# Shaping a minibinder against the ribonuclease YbeY

YbeY is a bacterial ribonuclease involved in the maturation of ribosomal RNA. The version targeted here came from Candidatus Giovannonibacteria.

Target sequence: MLSIVKISKAKIPRFPYHAMMEKVLGGKYDLEVIFATPAMIKKIYRKNTNVLSFNLSGAQGQIFLEPNLIKKEAPLYNRSFRDHLWALYVHGLLHLQGFTHSRGMEIMEKKLCRGI

Starting binder, 64 residues: EMTAHEILEAIKKNPKLKKEFEKKVREFRAKFKDEYKKGNAEKIVEKFIDFVKEFRKEHPEVFQ

Co-folded model of the target and the binder:
Amino acid sequence: MLSIVKISKAKIPRFPYHAMMEKVLGGKYDLEVIFATPAMIKKIYRKNTNVLSFNLSGAQGQIFLEPNLIKKEAPLYNRSFRDHLWALYVHGLLHLQGFTHSRGMEIMEKKLCRGI
Amino acid sequence: EMTAHEILEAIKKNPKLKKEFEKKVREFRAKFKDEYKKGNAEKIVEKFIDFVKEFRKEHPEVFQ
């Protein structure tokens, strides 16, 4: 199950969030995706950041995305806001799946993002 | 004072604490399921942050 929580006032791009979650995590995973404000992120992490992922159990997790920072940094990655947000969402899913920061994770992230 | 992120990372590293936390997360989500549908989602996310901090307080021997 996928729950989308829009706390940020930013316009959120339409993507197949649910289908990608099922592809990476399976159909039995319960995912909450929160489009957060900087203030909410700072309550969780001490400073603002673009993405946070929390695996709350083997079948439950959260991804926090901060769209204003994502939009601001997207040109640094030669990406539109839309593409950068999607890349960070996929990155968050791979973290929940148990990938570490590695070459394997980077390769899988690029593979999954090409279908967009 | 530990952030929710630091508490969650510490729970992840402690298998016994992780099992207890997972049970309480299921109870939290069941309790607030209908509140998400009513558009109270920001408040429920904030309550979850507080719940994580309260879980830390319930285990002072682990979290010093």
């Amino acid at each position: 199950m996928l729950s989308i929580v829009k706390i940020s006032k930013a316009k959120i791009p339409r993507f197949p969030y649910h289908a990608m979650m099922e592809k990476v995590l399976g159909g039995k995973y319960d995912l909450e995706v929160i489009f957060a404000t900087p203030a909410m992120i700072k309550k969780i992490y001490r400073k603002n950041t673009n993405v946070l992922s929390f695996n709350l159990s083997g079948a439950q997790g959260q991804i926090f995305l901060e769209p204003n920072l994502i939009k601001k940094e997207a040109p640094l990655y030669n990406r539109s806001f839309r593409d950068h947000l999607w890349a960070l969402y996929v990155h968050g899913l791979l973290h929940l799946q148990g990938f570490t920061h590695s070459r394997g994770m980077e390769i899988m992230e690029k593979k999954l993002c090409r279908g967009i | 004072e530990m952030t929710a992120h630091e508490i969650l990372e510490a729970i992840k590293k402690n298998p016994k604490l992780k099992k207890e936390f997972e049970k309480k997360v299921r109870e939290f989500r069941a309790k607030f399921k209908d509140e998400y549908k009513k558009g109270n989602a920001e408040k429920i996310v904030e309550k979850f942050i507080d719940f994580v901090k309260e879980f830390r307080k319930e285990h002072p021997e682990v979290f010093q």

The site on YbeY spanned several strands, bearing Val5, Phe54, Leu56, Gln60 and Phe64, and a helix bearing Met40, Lys43, Ile44 and Tyr45. The binder met it with three helices.

All structures and changes in binding described here were predicted, not measured. Each variant was made by mutating the current lead, initially the starting binder, and its mutations were carried forward only if it outranked that lead.

## Binder helices 1 and 2

The first mutation was H5S, in helix 1. The binder's His5 lay against target Ile44, Tyr45 and Phe54, with a hydrogen bond joining its backbone to that of Ile44. Predicted affinity was neither raised nor lowered. Serine kept the same partners and the backbone bond, suggesting that the histidine ring was dispensable.

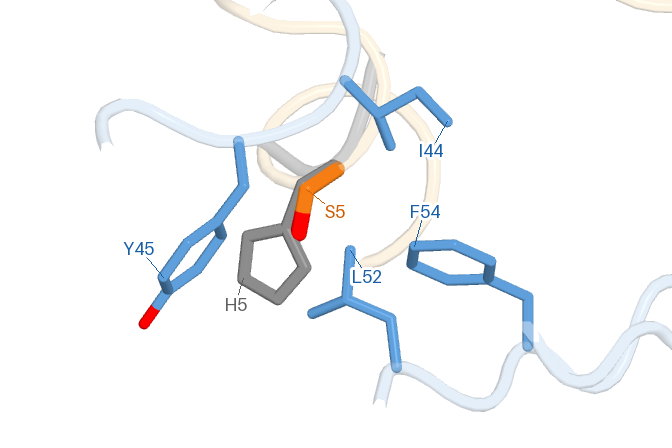
H5S beside target Ile44, Tyr45, Leu52 and Phe54, with the old side chain gray, the new one orange and target residues blue. In every panel, a dashed line is a polar contact in that particular model; only those that persist from model to model count as bonds in the text.

R26E reversed the charge of a helix 2 residue that only grazed target Gln60. The modelled interaction was essentially unaffected. Glutamate formed a hydrogen bond to Gln60, but the binder's Arg29 lost contact with that residue and its bonds to the backbone of target Asp30 and Gly61, so gain and loss may have cancelled.

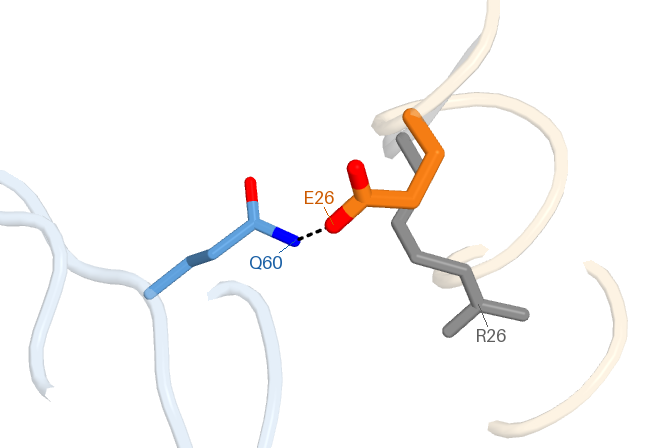
R26E beside target Gln60.

R26K+F48Y changed the same arginine along with the binder's Phe48, which reached from helix 3 to target Leu56 and Gln62. The pair was predicted to be a major setback, and the binder could no longer be placed reliably. Burying tyrosine's hydroxyl may have been costly, although neither mutation was tested alone.

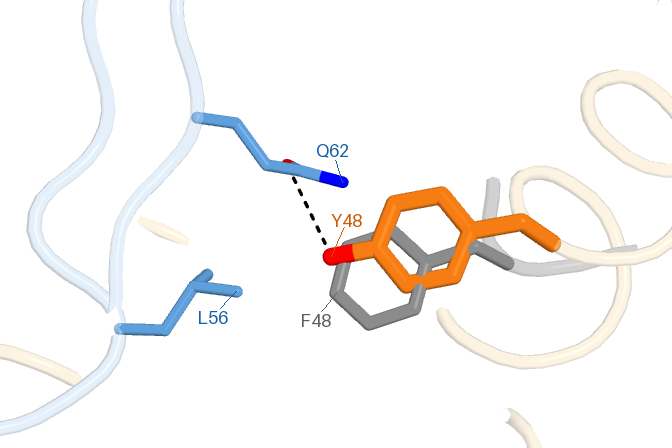
F48Y with target Leu56 and Gln62.

K18F replaced a helix 2 lysine that had no steady contact with the target. It yielded a binder predicted to grip more firmly, which became the current lead. The ring settled against target Asn55, Leu56, Ser57 and Phe99, while the binder's Glu22 gained a hydrogen bond to the backbone of target Gly58. An idle position had probably begun to bury useful nonpolar surface.

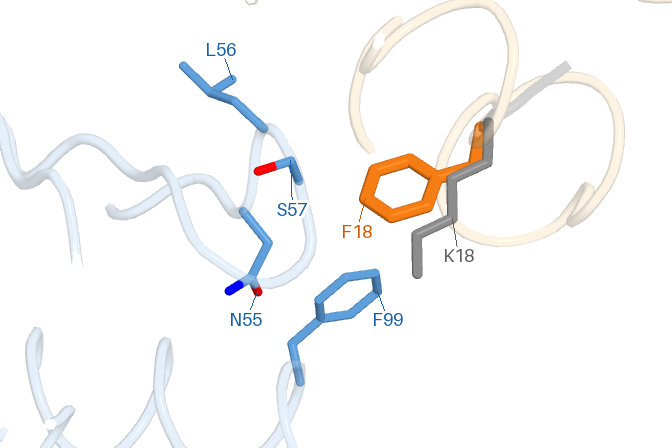
K18F among target Asn55, Leu56, Ser57 and Phe99.

Next came F18H, exchanging that newly packed ring for a smaller, more polar one. Relative to the current lead, computed affinity fell sharply. Histidine hydrogen-bonded to the backbone of target Leu56 but gave up the packing, and the binder's Phe21 and Glu22 lost their contacts with target Leu56 and Gly58, respectively. A polar bond apparently could not replace hydrophobic coverage here.

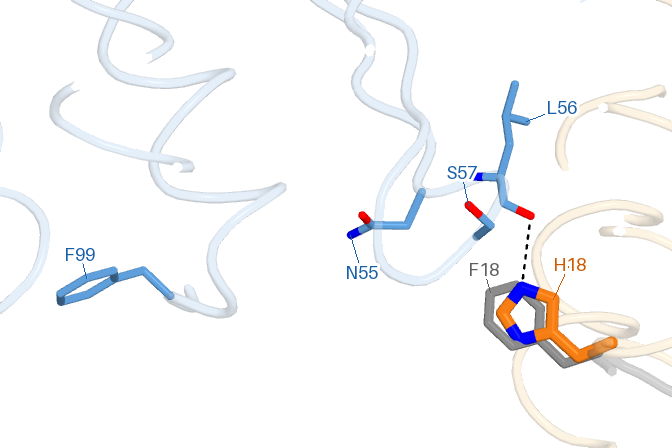
F18H among target Asn55, Leu56, Ser57 and Phe99.

H5Y+E22A altered both the histidine facing target Ile44, Tyr45 and Phe54 and the glutamate touching target Ser57 and Gly58. The predicted interaction benefited, and both mutations were kept. The binder's Tyr5 preserved the old contacts and extended to target Leu52. Its Ala22 stayed against Ser57, trading the Gly58 bond for one from its own backbone to target Gln60. Broader aromatic packing was a plausible reason, but either mutation could have been responsible.

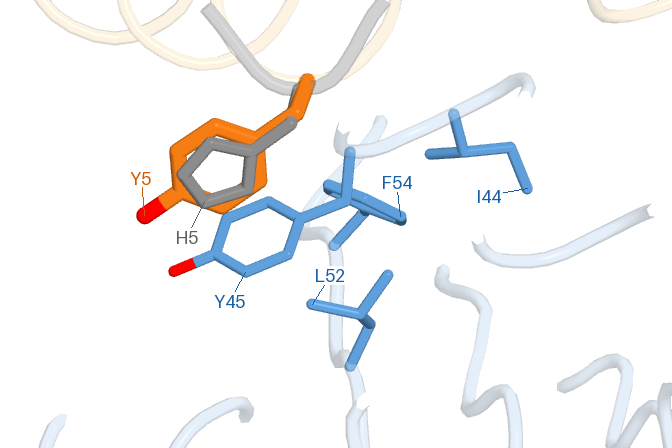
H5Y with target Ile44, Tyr45, Leu52 and Phe54.

## The binder's amino terminus and helix 2

E1D shortened the binder's first residue, whose backbone hydrogen-bonded to target Arg46. By prediction, it was a wash. Aspartate kept the bond, as expected for a contact that did not involve the side chain.

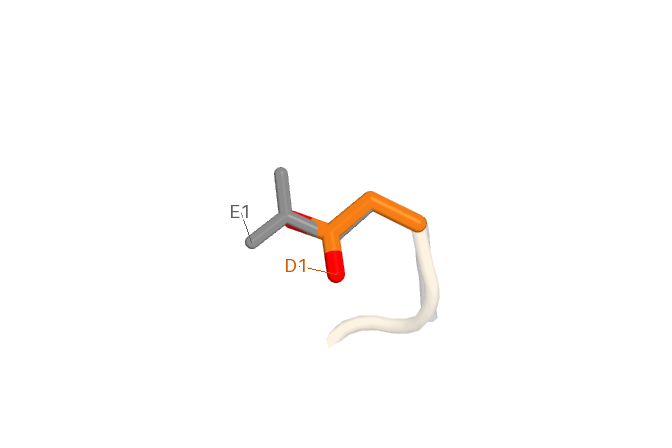
E1D, with no target residue near enough to draw.

R29N removed a helix 2 arginine that formed a salt bridge with target Asp30 and hydrogen bonds to the backbone of Asp30 and Gly61. The resulting binder was computed to hold the target more firmly and became the current lead. Asparagine bonded to target Gln60 instead, and contacts shifted elsewhere, with the binder's Ala41 meeting target Val5 and its Glu46 meeting target Met40. A compact side chain may have let the helices seat better, even at the price of a salt bridge.

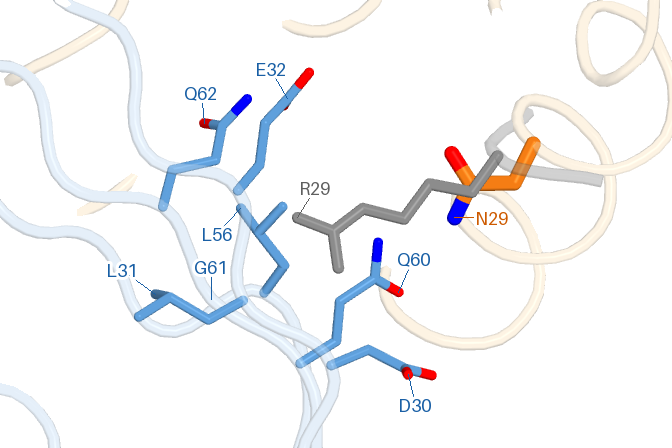
R29N near target residues including Asp30, Gln60 and Gly61.

F21Y added a hydroxyl to a helix 2 ring resting on target Leu56. Predicted affinity was greatly lowered, and no dependable bound arrangement emerged. The hydroxyl may have been forced into nonpolar surroundings without a hydrogen-bonding partner.

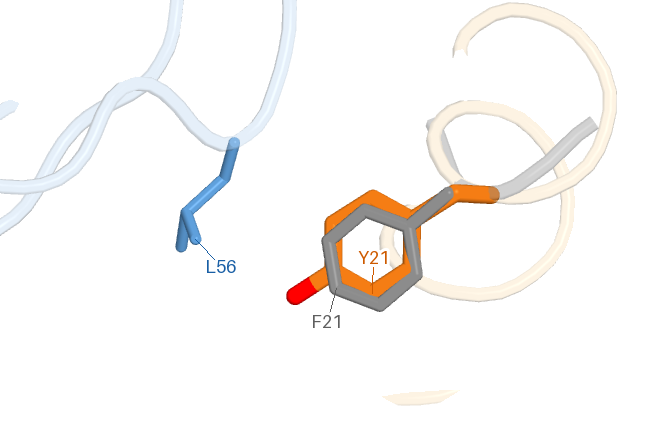
F21Y, laid onto the earlier design's pose, beside target Leu56.

A4G+N29L changed the alanine touching target Ile44 and the asparagine bonded to target Gln60. The modelled interaction suffered badly, leaving the binder's position uncertain. Glycine can destabilize a helix and leucine's side chain cannot hydrogen-bond, so either might have contributed.

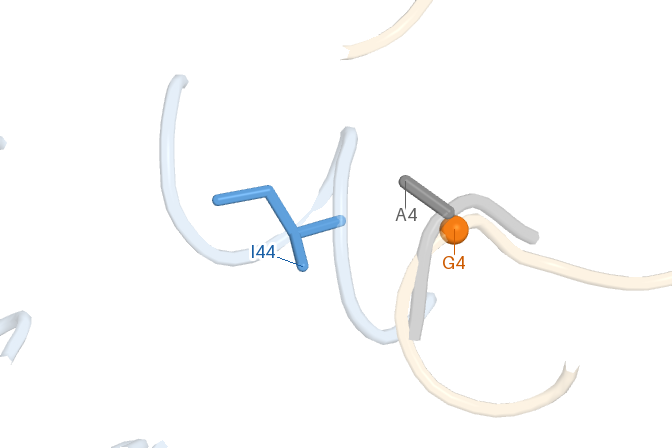
A4G beside target Ile44.

E1D was then tried on the newer lead, where the binder's Glu1 still met target Arg46 through its backbone. It was again predicted to make little difference, and the bond persisted.

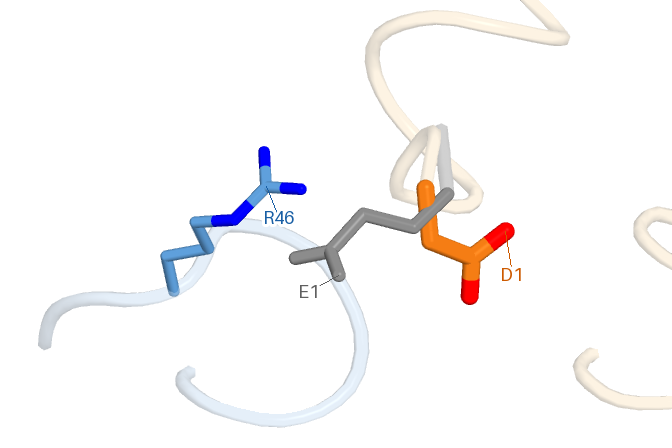
E1D beside target Arg46.

## The target's strands and adjoining helix

E42G removed a helix 3 side chain that leaned on target Ile7. It gave a binder expected to grip about as firmly as the current lead. Glycine merely brushed target Val5, Ile7 and Met40, suggesting that the glutamate's packing had counted for little.

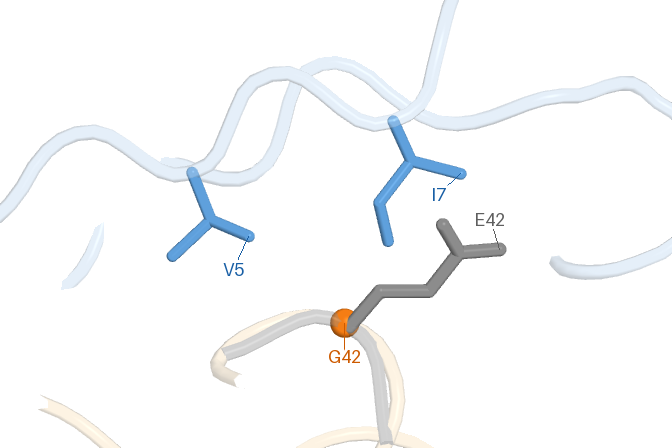
E42G with target Val5 and Ile7.

One turn along the helix, V45K replaced a valine nestled against target Met40 and Phe64. Computed affinity dropped steeply, and no convincing complex was found. The likely problem was a long, charged side chain in a hydrophobic patch.

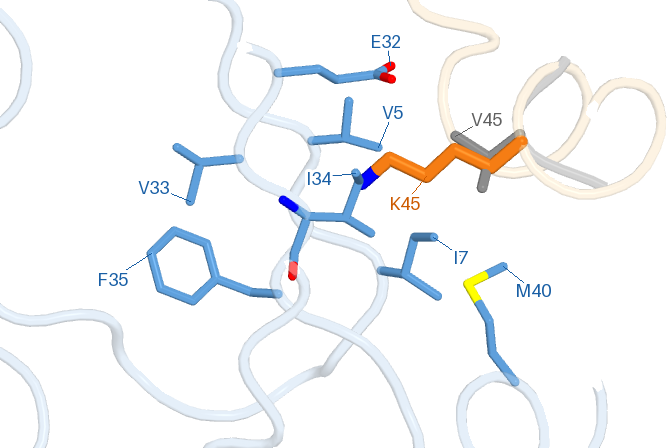
V45K, laid onto the earlier design's pose, near target residues including Val5, Glu32, Ile34 and Met40.

N29H put a ring in place of the helix 2 asparagine bonded to target Gln60. The predicted interaction suffered. Histidine kept that bond, but the binder's Tyr36 lost its packing against target Glu32, perhaps because the bulkier residue nudged the helix.

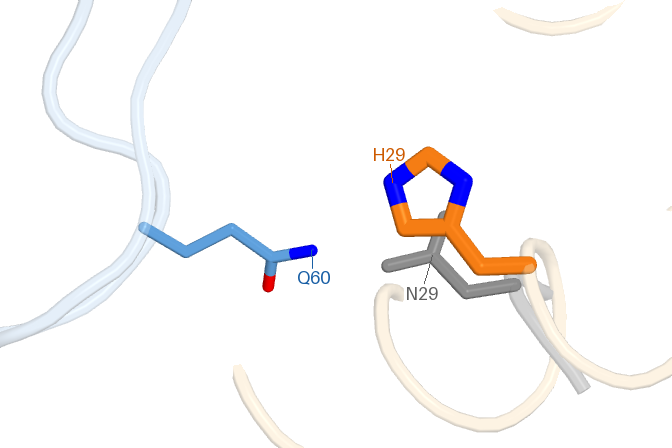
N29H beside target Gln60.

Y5I replaced the tyrosine spread across target Ile44, Tyr45, Leu52 and Phe54. It was modelled as a severe setback, with no trustworthy placement of the binder. Since serine had been tolerated here, losing the ring seemed an incomplete explanation. Isoleucine branches close to the backbone and may have crowded the backbone bond to target Ile44.

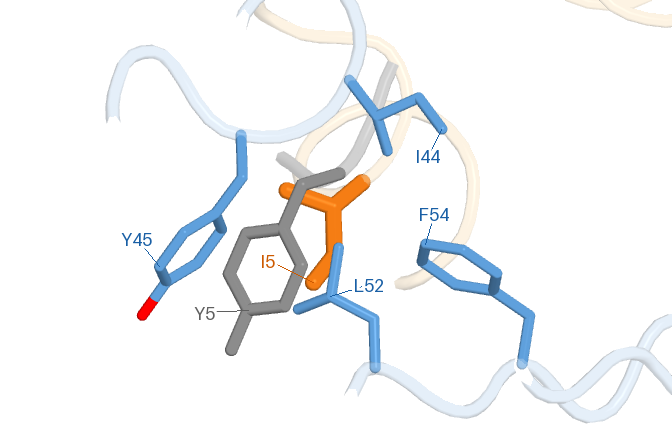
Y5I with target Ile44, Tyr45, Leu52 and Phe54.

L8Q+K12Q changed a helix 1 leucine lying on target Phe54 and a lysine at the fringe of target Asn55. The pair yielded a binder predicted to grip far less firmly. Its Gln8 still touched Phe54 and added a hydrogen bond to the backbone of Asn55, but packing against target Ser3 and Val5 was lost elsewhere. Burying a polar amide may have cost more than the bond repaid, though K12Q could have shared the blame.

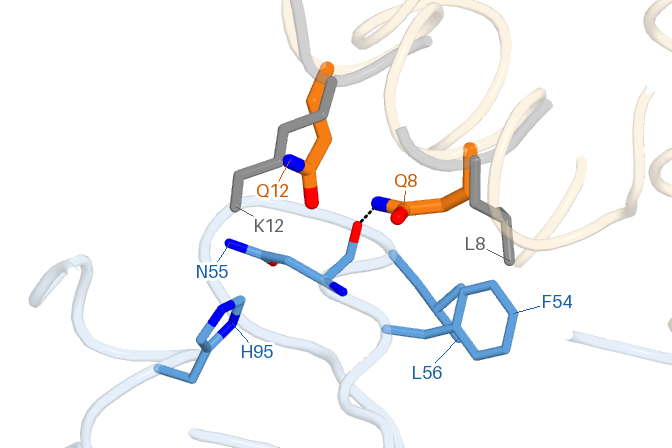
L8Q+K12Q near target Phe54, Asn55, Leu56 and His95.

V25S+I49W shrank a helix 2 residue on target Leu56 and enlarged a helix 3 residue on target Ile44. Expected affinity was much lower than the current lead's. The binder's Trp49 spread over target Met40, Lys43 and Ile44, but its Ser25 scarcely reached Leu56 and its Asn29 lost the bond to target Gln60. Lost hydrophobic cover, a binder tilted by the tryptophan, or both could explain this.

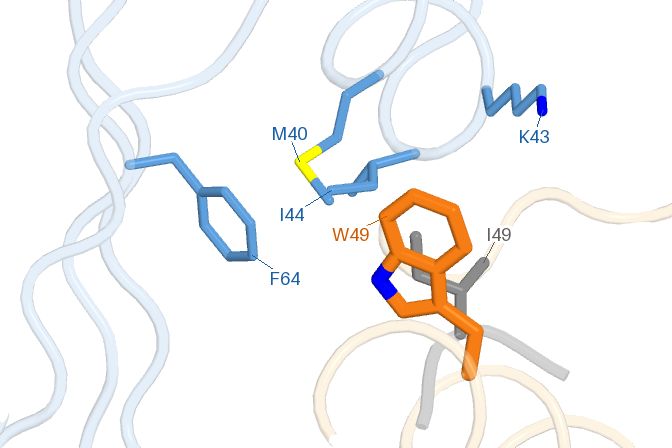
I49W with target Met40, Lys43, Ile44 and Phe64.

K12Y+F48T replaced the lysine skimming target Asn55 and the phenylalanine against target Leu56 and Gln62. The computed interaction suffered heavily, and the binding mode was unresolved. Threonine may have left a gap where the ring had been, although its effect was not isolated.

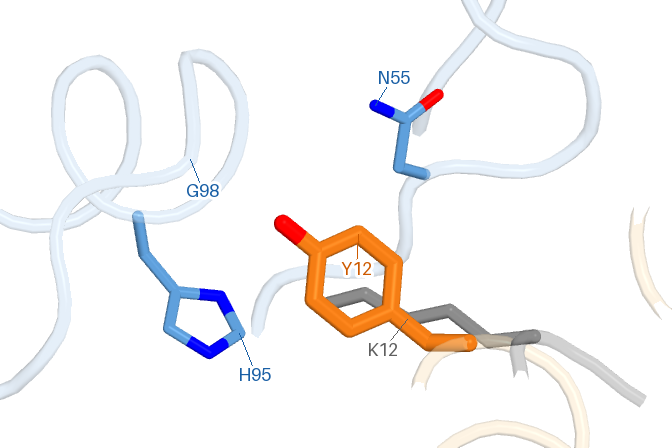
K12Y near target Asn55, His95 and Gly98.

V45I+E46Y changed neighbors in helix 3: the valine on target Met40 and Phe64, and a glutamate that touched Met40 and formed a salt bridge with target Lys43. The pair was predicted to be an improvement and became the current lead. Isoleucine kept valine's partners and added target Val5, Glu32 and Ile34, while tyrosine lay along Met40 and Lys43. Fuller packing probably outweighed the lost salt bridge, but the credit could not be divided.

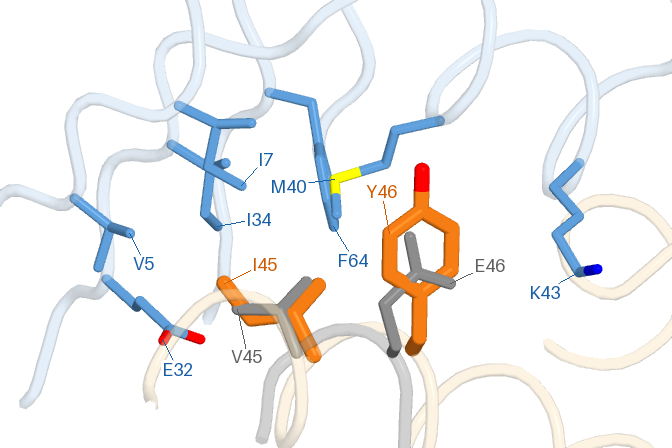
V45I+E46Y among target residues including Val5, Glu32, Ile34, Met40, Lys43 and Phe64.

## The interface as a whole

The best design carried H5Y+K18F+E22A+R29N+V45I+E46Y. It was predicted to bind far better than the starting binder, with a confidently modelled interface.

Final sequence: EMTAYEILEAIKKNPKLFKEFAKKVREFNAKFKDEYKKGNAEKIIYKFIDFVKEFRKEHPEVFQ

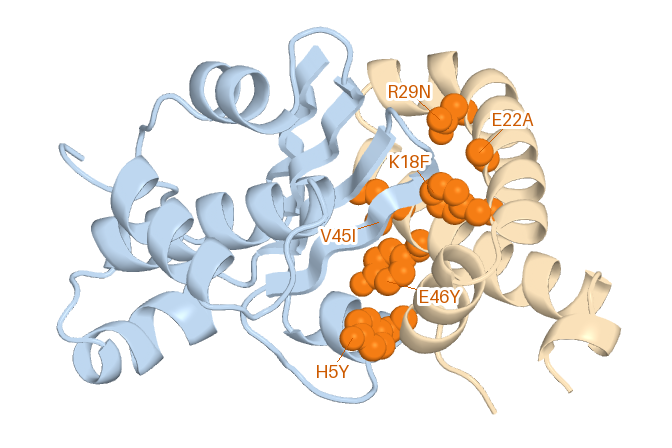
The final complex, with the target pale blue, the binder pale orange and the side chains that differ from the start as orange spheres.

The predictions favored hydrophobic cover over target Phe54 and Leu56, supplied by the binder's Leu8, Phe18, Phe21, Val25 and Phe48. The evidence was clearest for phenylalanine at positions 18 and 21, since the others were changed only in pairs. At binder position 45 they favored a branched, nonpolar residue facing target Met40 and Phe64, with Ile45 and Tyr46 the best combination tried. Binder position 5 did best as tyrosine, introduced with Ala22 and keeping its backbone bond to target Ile44. Position 29 did best as a compact asparagine bonded to target Gln60, while positions 1, 26 and 42 tolerated the single mutations tried.

The changes to avoid, by these predictions, were added polarity or charge in the hydrophobic patches, isoleucine at binder position 5 and extra bulk at position 29. Overall, they favored well-fitted nonpolar packing over hydrogen bonds gained at its expense.